Student: The target is a PqqD family protein from Microbacterium: MSSRYAIAPEVAWVDGTDGGRAQSIAYIARLDTAQLFELKDAAWLIWVLLDEGIDTADALRTEVDTLDAVVDFGPDGIEGFLSALEQTGLLVAA

The starting nanobody, numbered sequentially, is: DVQLVESGGGVVQPGGSLRLSCVASGYPFSELTYGWYRQAPGKEREKVAHIVLTGSTTYADSAKGRFTISRDESKNTVYLQMNSLRPEDTAAYYCRALSIRLLAIYWGQGTLVTVSS

Structure prediction before any mutation:
């Protein structure tokens, strides 16, 4: 059973938007450390899906796999993104 | 080019109900996730509800038990059924869509809901 993740409570973020077309970038701040992050493309997608309430690696994989879309999650896949986001303090285990 | 058009807003008394509609066009309807957001004057836009590709739904705590998001593919429409409305639900309500394939978010123009006693 996959771990559940939540966006950390000290995190604030915004996305790019331009009149009904958004850039695939999330601008994120850890308010407790003043660290700043940009998530683009595949990382942005994972972040947005987490915000929509899809909060496990299995559920995220199922959502992406529902479409015949090619999204490059790098060598460690969706699990790697989630682990990296947790290690930087942007996600917490829920 | 994805276009989202909301309708169904209006003025209701506390305890009343409204059903918002969001008609999507310009992209295959079933390939988008959908959500409803709201923004009261002078406040930040906040999440209300989402429906994802697999059909699962999620809700903000303020909406749970009172609001229901659903979709009807045959009409290219996403709904927000709002029951037991309260004055604090007064806001502009926005439909949002996400394309995983295009890596893009799209917003509608909004529809105004006013709940006044």
């Amino acid at each position: 059973m996959s771990s559940r993740y939540a966006i950390a409570p000290e995190v604030a973020w915004v996305d790019g938007t331009d009149g009904g077309r958004a850039q695939s970038i999330a601008y994120i701040a850890r308010l407790d450390t003043a660290q700043l992050f940009e998530l683009k493309d595949a990382a942005w997608l994972i972040w947005v899906l987490l915000d929509e309430g899809i909060d496990t690696a299995d559920a995220l994989r199922t959502e992406v796999d529902t479409l015949d879309a090619v999204v490059d999650f790098g060598p460690d896949g969706i699990e790697g993104f989630l682990s990296a986001l947790e290690q930087t303090g942007l996600l917490v285990a829920a | 080019d994805v276009q989202l058009v909301e309708s169904g807003g209006g003025v209701v008394q506390p305890g009343g109900s409204l059903r918002l509609s969001c008609v999507a066009s310009g992209y295959p309807f079933s390939e988008l996730t959908y959500g409803w957001y709201r923004q009261a004057p002078g406040k930040e836009r906040e999440k209300v509800a989402h429906i994802v590709l697999t059909g699962s739904t999620t809700y903000a705590d303020s909406a749970k038990g009172r609001f229901t998001i659903s979709r009807d593919e045959s009409k290219n429409t996403v709904y927000l059924q709002m029951n037991s409305l309260r004055p604090e639900d007064t806001a502009a309500y926005y439909c949002r869509a996400l394309s995983i394939r295009l890596l893009a978010i799209y917003w509608g123009q909004g529809t105004l809901v006013t709940v006044s006693s």

Tutor: Every structure and outcome here is a model's prediction, plausible but never measured.

Student: The binder's Leu53, in CDR2, touches the target's Glu63, Thr66 and Leu67. Does L53M cost any binding?

Tutor: Yes, predicted binding falls. Methionine keeps a backbone hydrogen bond to Glu63 but loses Thr66, perhaps fitting this helix less snugly. The starting design remains the parent.

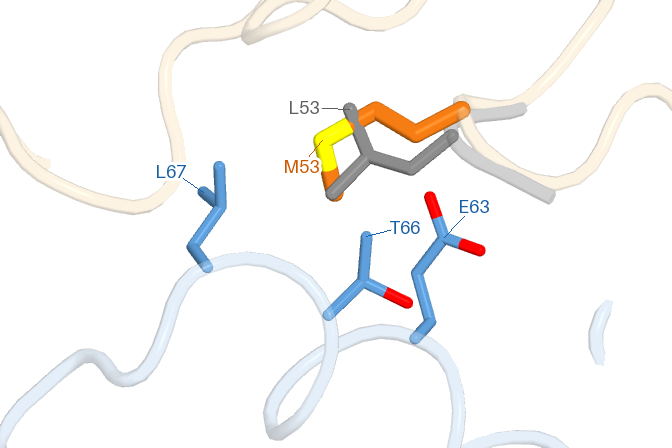
L53M beside target Glu63, Thr66 and Leu67, with the old side chain gray, the new orange and the target blue. In every panel, a dashed line is a polar contact in that particular model; a bond that most other predictions lack is treated as absent in the text.

Student: CDR3's Leu98 rests on the target's Trp44, Leu45, Val48 and Leu49. How does L98W compare with the parent?

Tutor: It is predicted to bind far worse. No reliable pose emerges; the rigid indole may be too bulky here.

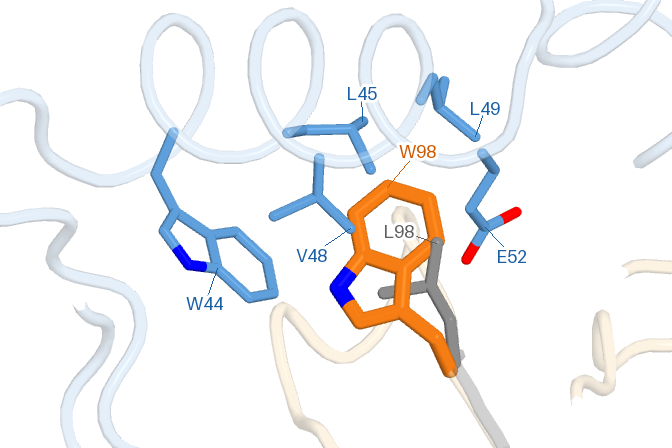
L98W overlaid on the parent's pose, near target Trp44, Leu45, Val48 and Leu49.

Student: Ile100, also in CDR3, contacts target Leu45 and Glu63. Does I100L outperform the parent?

Tutor: No, it underperforms badly in the model, with no dependable placement. The residues are equal in size, so branching probably matters.

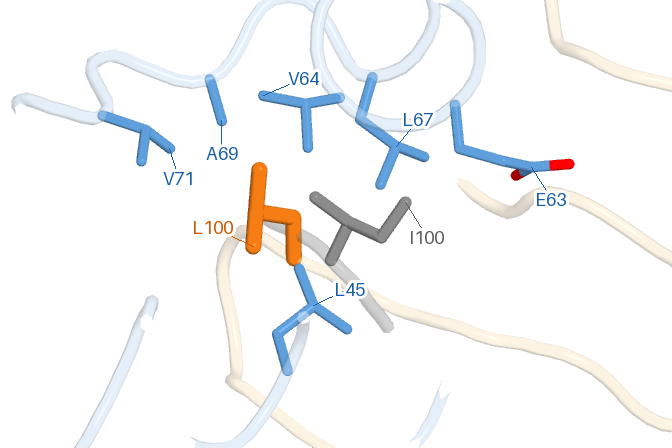
I100L near target Leu45, Glu63 and Leu67.

Student: CDR3's Tyr106 lies against target Gly20. I'm curious whether Y106F holds the target more firmly.

Tutor: No, about as firmly, by prediction. Phenylalanine meets target Arg21, which also pairs with binder Asp1. The hydroxyl seems dispensable, but the parent stays.

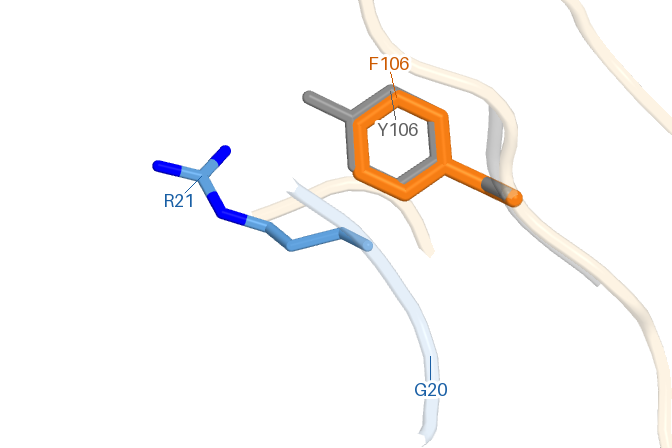
Y106F with target Gly20 and Arg21.

Student: Back to Leu98, on its hydrophobic patch. Judge L98R: does binding drop?

Tutor: No, computed binding climbs, making this the new parent. The pose shifts, and arginine keeps target Val48 while forming salt bridges with Asp15 and Glu52 and a hydrogen bond to Thr17. Its long, charged side chain likely suits the acids bordering the patch. Binder Lys47 also gains a salt bridge to target Asp51.

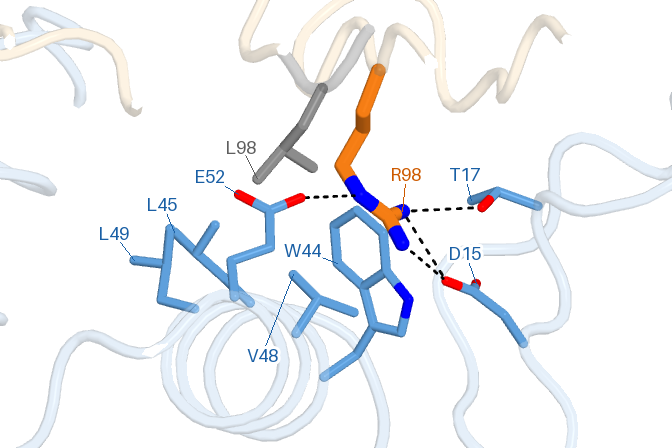
L98R among target Asp15, Thr17, Val48 and Glu52.

Student: Binder Leu53 now touches target Glu63 and Leu67, with its backbone bonded to Glu63. Does L53V cost anything?

Tutor: No, predicted binding holds, though the parent stays. Valine only grazes Glu63 and Thr66, suggesting that Leu53's contacts matter little in this pose.

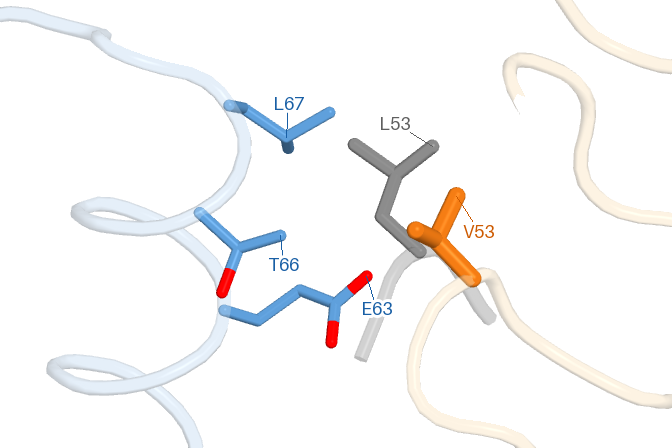
L53V beside target Glu63, Thr66 and Leu67.

Student: Take Leu53 again, plus CDR3's Leu102, which skims target Ala22. How does L53E with L102W compare?

Tutor: Predicted binding is far worse, and the model cannot settle on a pose. Glutamate might repel target Glu63, or tryptophan might crowd the loop; this mutant cannot separate the two.

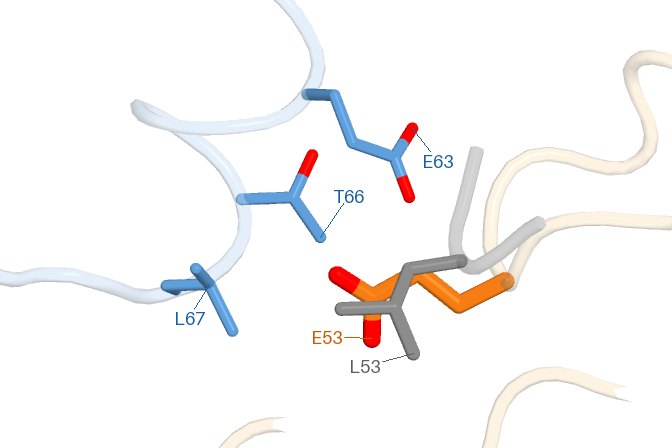
L53E overlaid on the parent's pose, near target Glu63, Thr66 and Leu67.

Student: CDR2's Thr58 touches target Gly53 and hydrogen-bonds to the Glu52 backbone, while CDR3's Ile105 touches target Asp18. Does T58P with I105F outperform the parent?

Tutor: It does in the model, and becomes the parent. Proline lies against target Gly53 and Ile54, and phenylalanine covers Asp15 and Asp18. Broader packing may outweigh the hydrogen bonds to target Glu52 lost by binder positions 58 and 33, but neither swap can be credited alone.

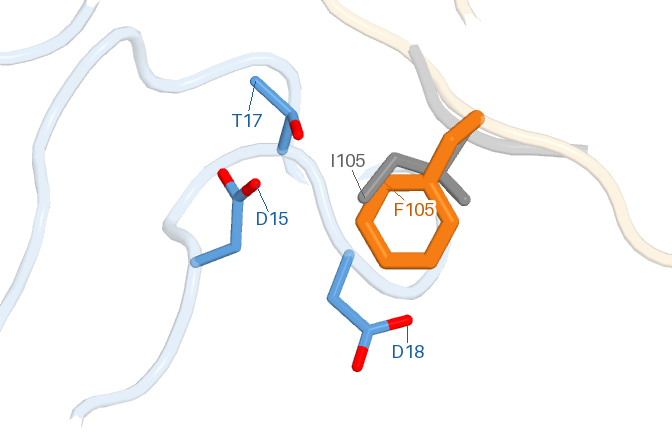
I105F with target Asp15, Thr17 and Asp18.

Student: Binder Leu102 only brushes target Ala22. Would L102Y give a firmer hold?

Tutor: No, a much weaker one is predicted. Tyrosine makes the same faint contact, and binder Thr54 loses a backbone hydrogen bond to target Glu63. The contacts hardly explain so large a drop.

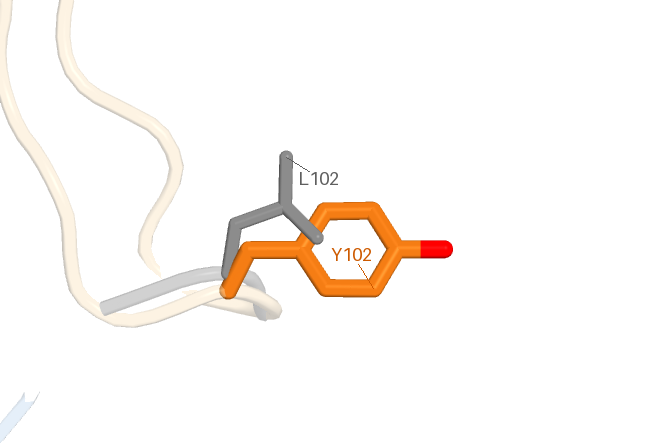
L102Y, with no target residue close enough to draw.

Student: CDR3's Ala104 just reaches target Thr17. Judge A104L: does binding drop?

Tutor: Yes, steeply, in the model. Leucine grazes target Thr17 and Gly20, and binder Phe105 gains Thr17. Nothing there explains the loss, though extra bulk might strain CDR3.

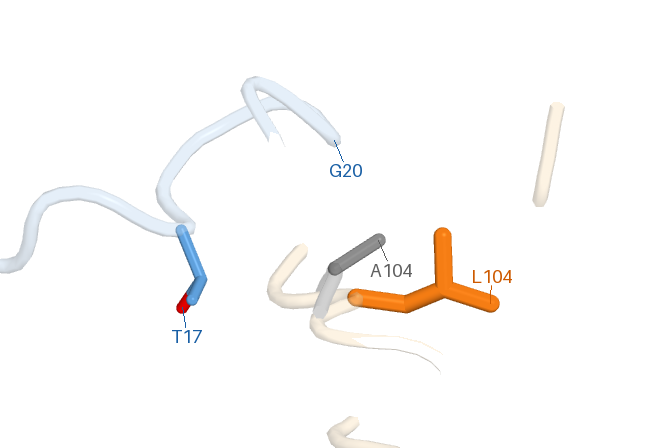
A104L near target Thr17 and Gly20.

Student: CDR2's Val52 sits against target Ile54 and Glu63. Does V52F cost binding?

Tutor: No, it gains predicted binding and becomes the parent. The ring keeps both contacts and adds target Leu49 and Glu52, probably filling space that valine left empty. Nearby, binder Thr54 gains target Thr66, while binder Leu53 leaves Leu67.

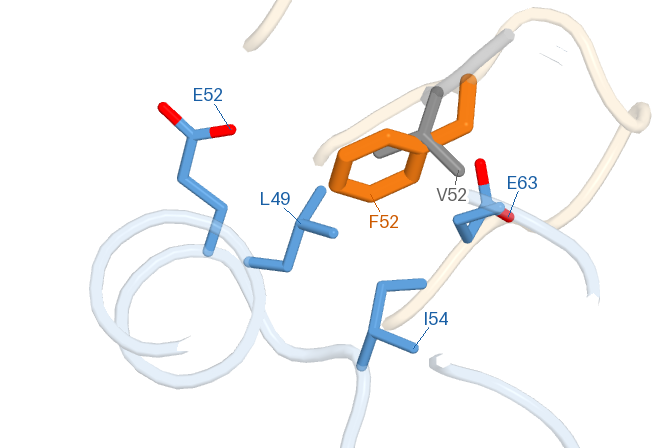
V52F among target Leu49, Glu52, Ile54 and Glu63.

Student: Binder Ala104 still has only its light touch on target Thr17. How does A104H compare?

Tutor: It is expected to bind far worse, although histidine reaches target Gly20. With leucine also unfavorable, this position seems to need a small residue.

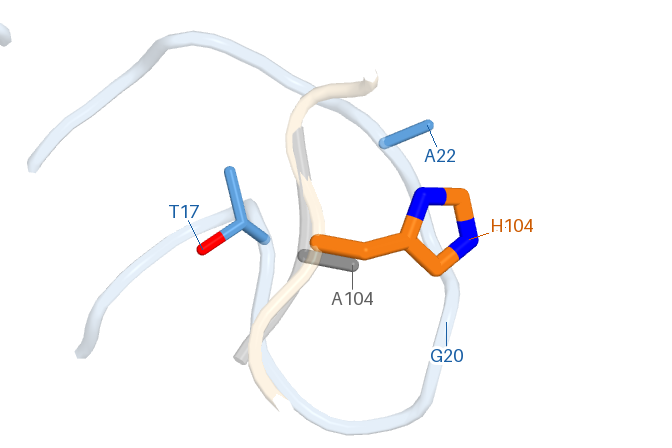
A104H near target Thr17, Gly20 and Ala22.

Student: Binder Arg98 engages target Asp15, Thr17, Val48 and Glu52. Does R98K outperform it?

Tutor: No, it falls far short in the prediction. The pose shifts; lysine keeps Glu52 and Val48 and meets Trp44, but loses Asp15 and Thr17. Charge alone seems insufficient without arginine's forked tip to link both acids.

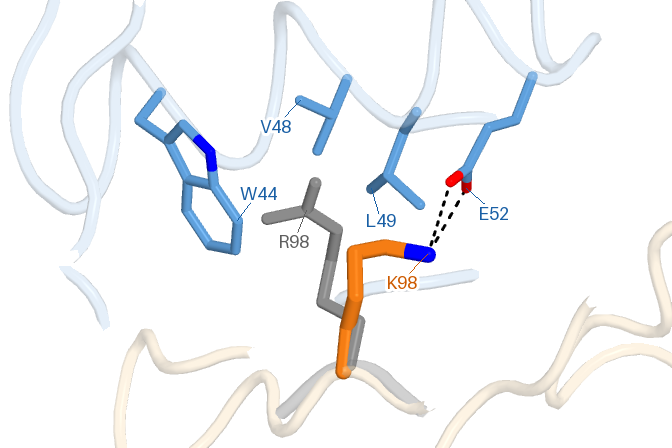
R98K near target Trp44, Val48 and Glu52, with the old binder overlaid on the new pose.

Student: And R98L, returning that bridging arginine to leucine? I wonder whether it holds more firmly.

Tutor: No, far less firmly, the model says. The pose moves, and leucine returns to target Trp44, Leu45 and Leu49. Hydrophobic contact apparently cannot replace the polar links.

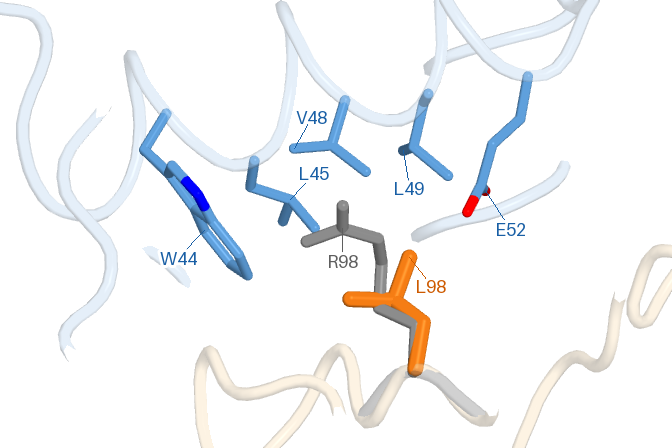
R98L near target Trp44, Leu45 and Leu49, with the old binder overlaid on the new pose.

Student: Binder Pro58 lies against target Gly53 and Ile54. Judge P58M: does binding drop?

Tutor: Yes, predicted binding drops sharply. Methionine keeps only Gly53, though binder Leu53 and Thr54 regain backbone bonds to target Glu63. Proline's compact, rigid ring may fit this loop better.

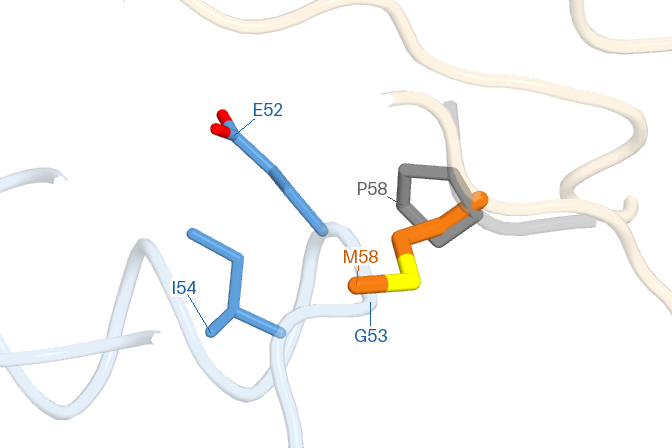
P58M beside target Glu52, Gly53 and Ile54.

Student: CDR2's Thr54 touches target Thr62, Glu63 and Thr66, and hydrogen-bonds to Glu63. Does T54Y cost anything?

Tutor: Yes, much of the computed binding is lost. Tyrosine touches the same residues without the hydrogen bond, and binder Lys47 loses its salt bridge to target Asp51. The large ring may nudge the binder out of position.

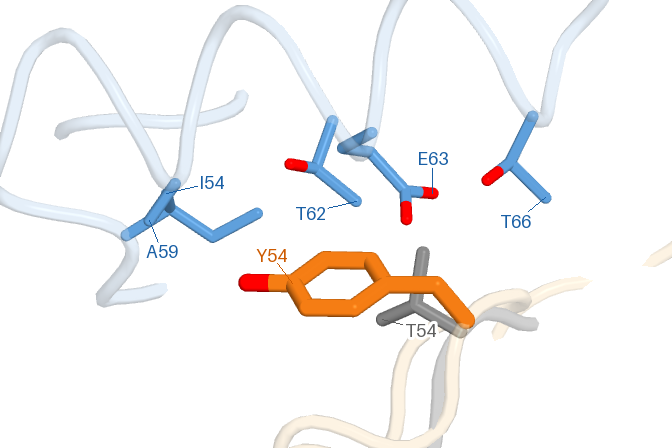
T54Y against target Thr62, Glu63 and Thr66.

Student: Binder Phe52 nestles among target Leu49, Glu52, Ile54 and Glu63. How does F52Y compare?

Tutor: It is predicted to bind far worse, even though tyrosine keeps the other contacts and hydrogen-bonds to Glu52. Burying a hydroxyl may cost more than that bond repays.

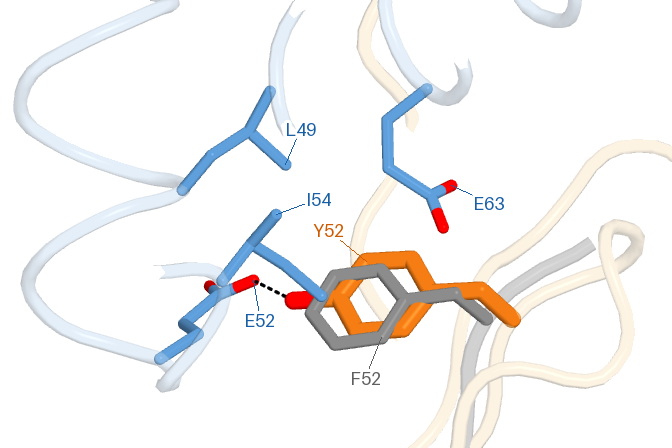
F52Y among target Leu49, Glu52, Ile54 and Glu63.

Student: CDR3's Leu103 contacts target Thr17, Ala22 and Trp44. Does L103F outperform the parent?

Tutor: No, the model puts it far behind. Phenylalanine keeps Ala22 and Trp44, adds Ser24 and a backbone hydrogen bond with Ala22, and loses Thr17. Its ring may fit poorly, but the contacts leave the size of the drop unexplained.

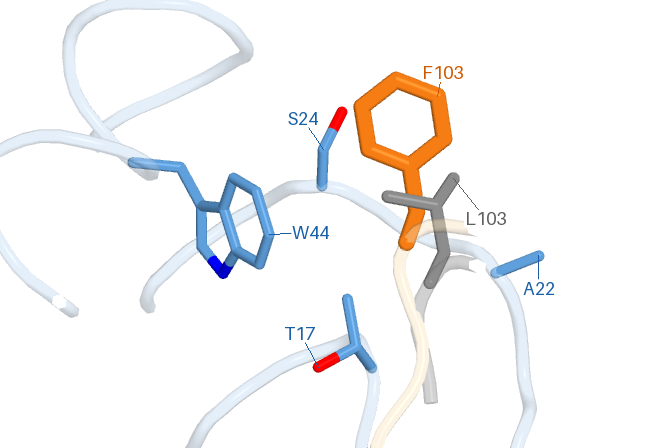
L103F with target Thr17, Ala22, Ser24 and Trp44.

Student: Which design comes out best?

Tutor: The one carrying V52F, T58P, L98R and I105F, predicted to bind far better than the start: DVQLVESGGGVVQPGGSLRLSCVASGYPFSELTYGWYRQAPGKEREKVAHIFLTGSTPYADSAKGRFTISRDESKNTVYLQMNSLRPEDTAAYYCRARSIRLLAFYWGQGTLVTVSS

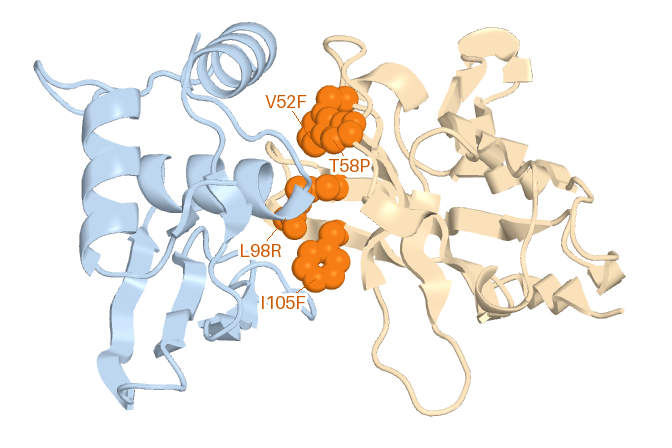
The final complex, with the target pale blue, the binder pale orange and side chains that differ from the start as orange spheres.

Student: So what does this target want from a binder?

Tutor: The predictions favor positive charges facing its acids, with closely fitted hydrophobic residues alongside. Binder Arg98 links target Asp15 and Glu52, supported by Arg96 on Glu52 and framework Lys47 on Asp51.

In CDR2, they favor phenylalanine at 52 against target Leu49 and Ile54, and a small hydrogen-bonding threonine at 54 against Glu63. In CDR3, they favor isoleucine at 100 and leucine at 103, both beside target Trp44. Binder Pro58 and Phe105 help as a pair, covering target loops.

They disfavor bulkier residues at binder positions 54, 102, 103 and 104, methionine at 53 or 58, a hydroxyl on the ring at 52, and lysine, leucine or tryptophan at 98. Even chemically similar swaps can lower predicted binding sharply, and an added hydrogen bond is no guarantee of a gain.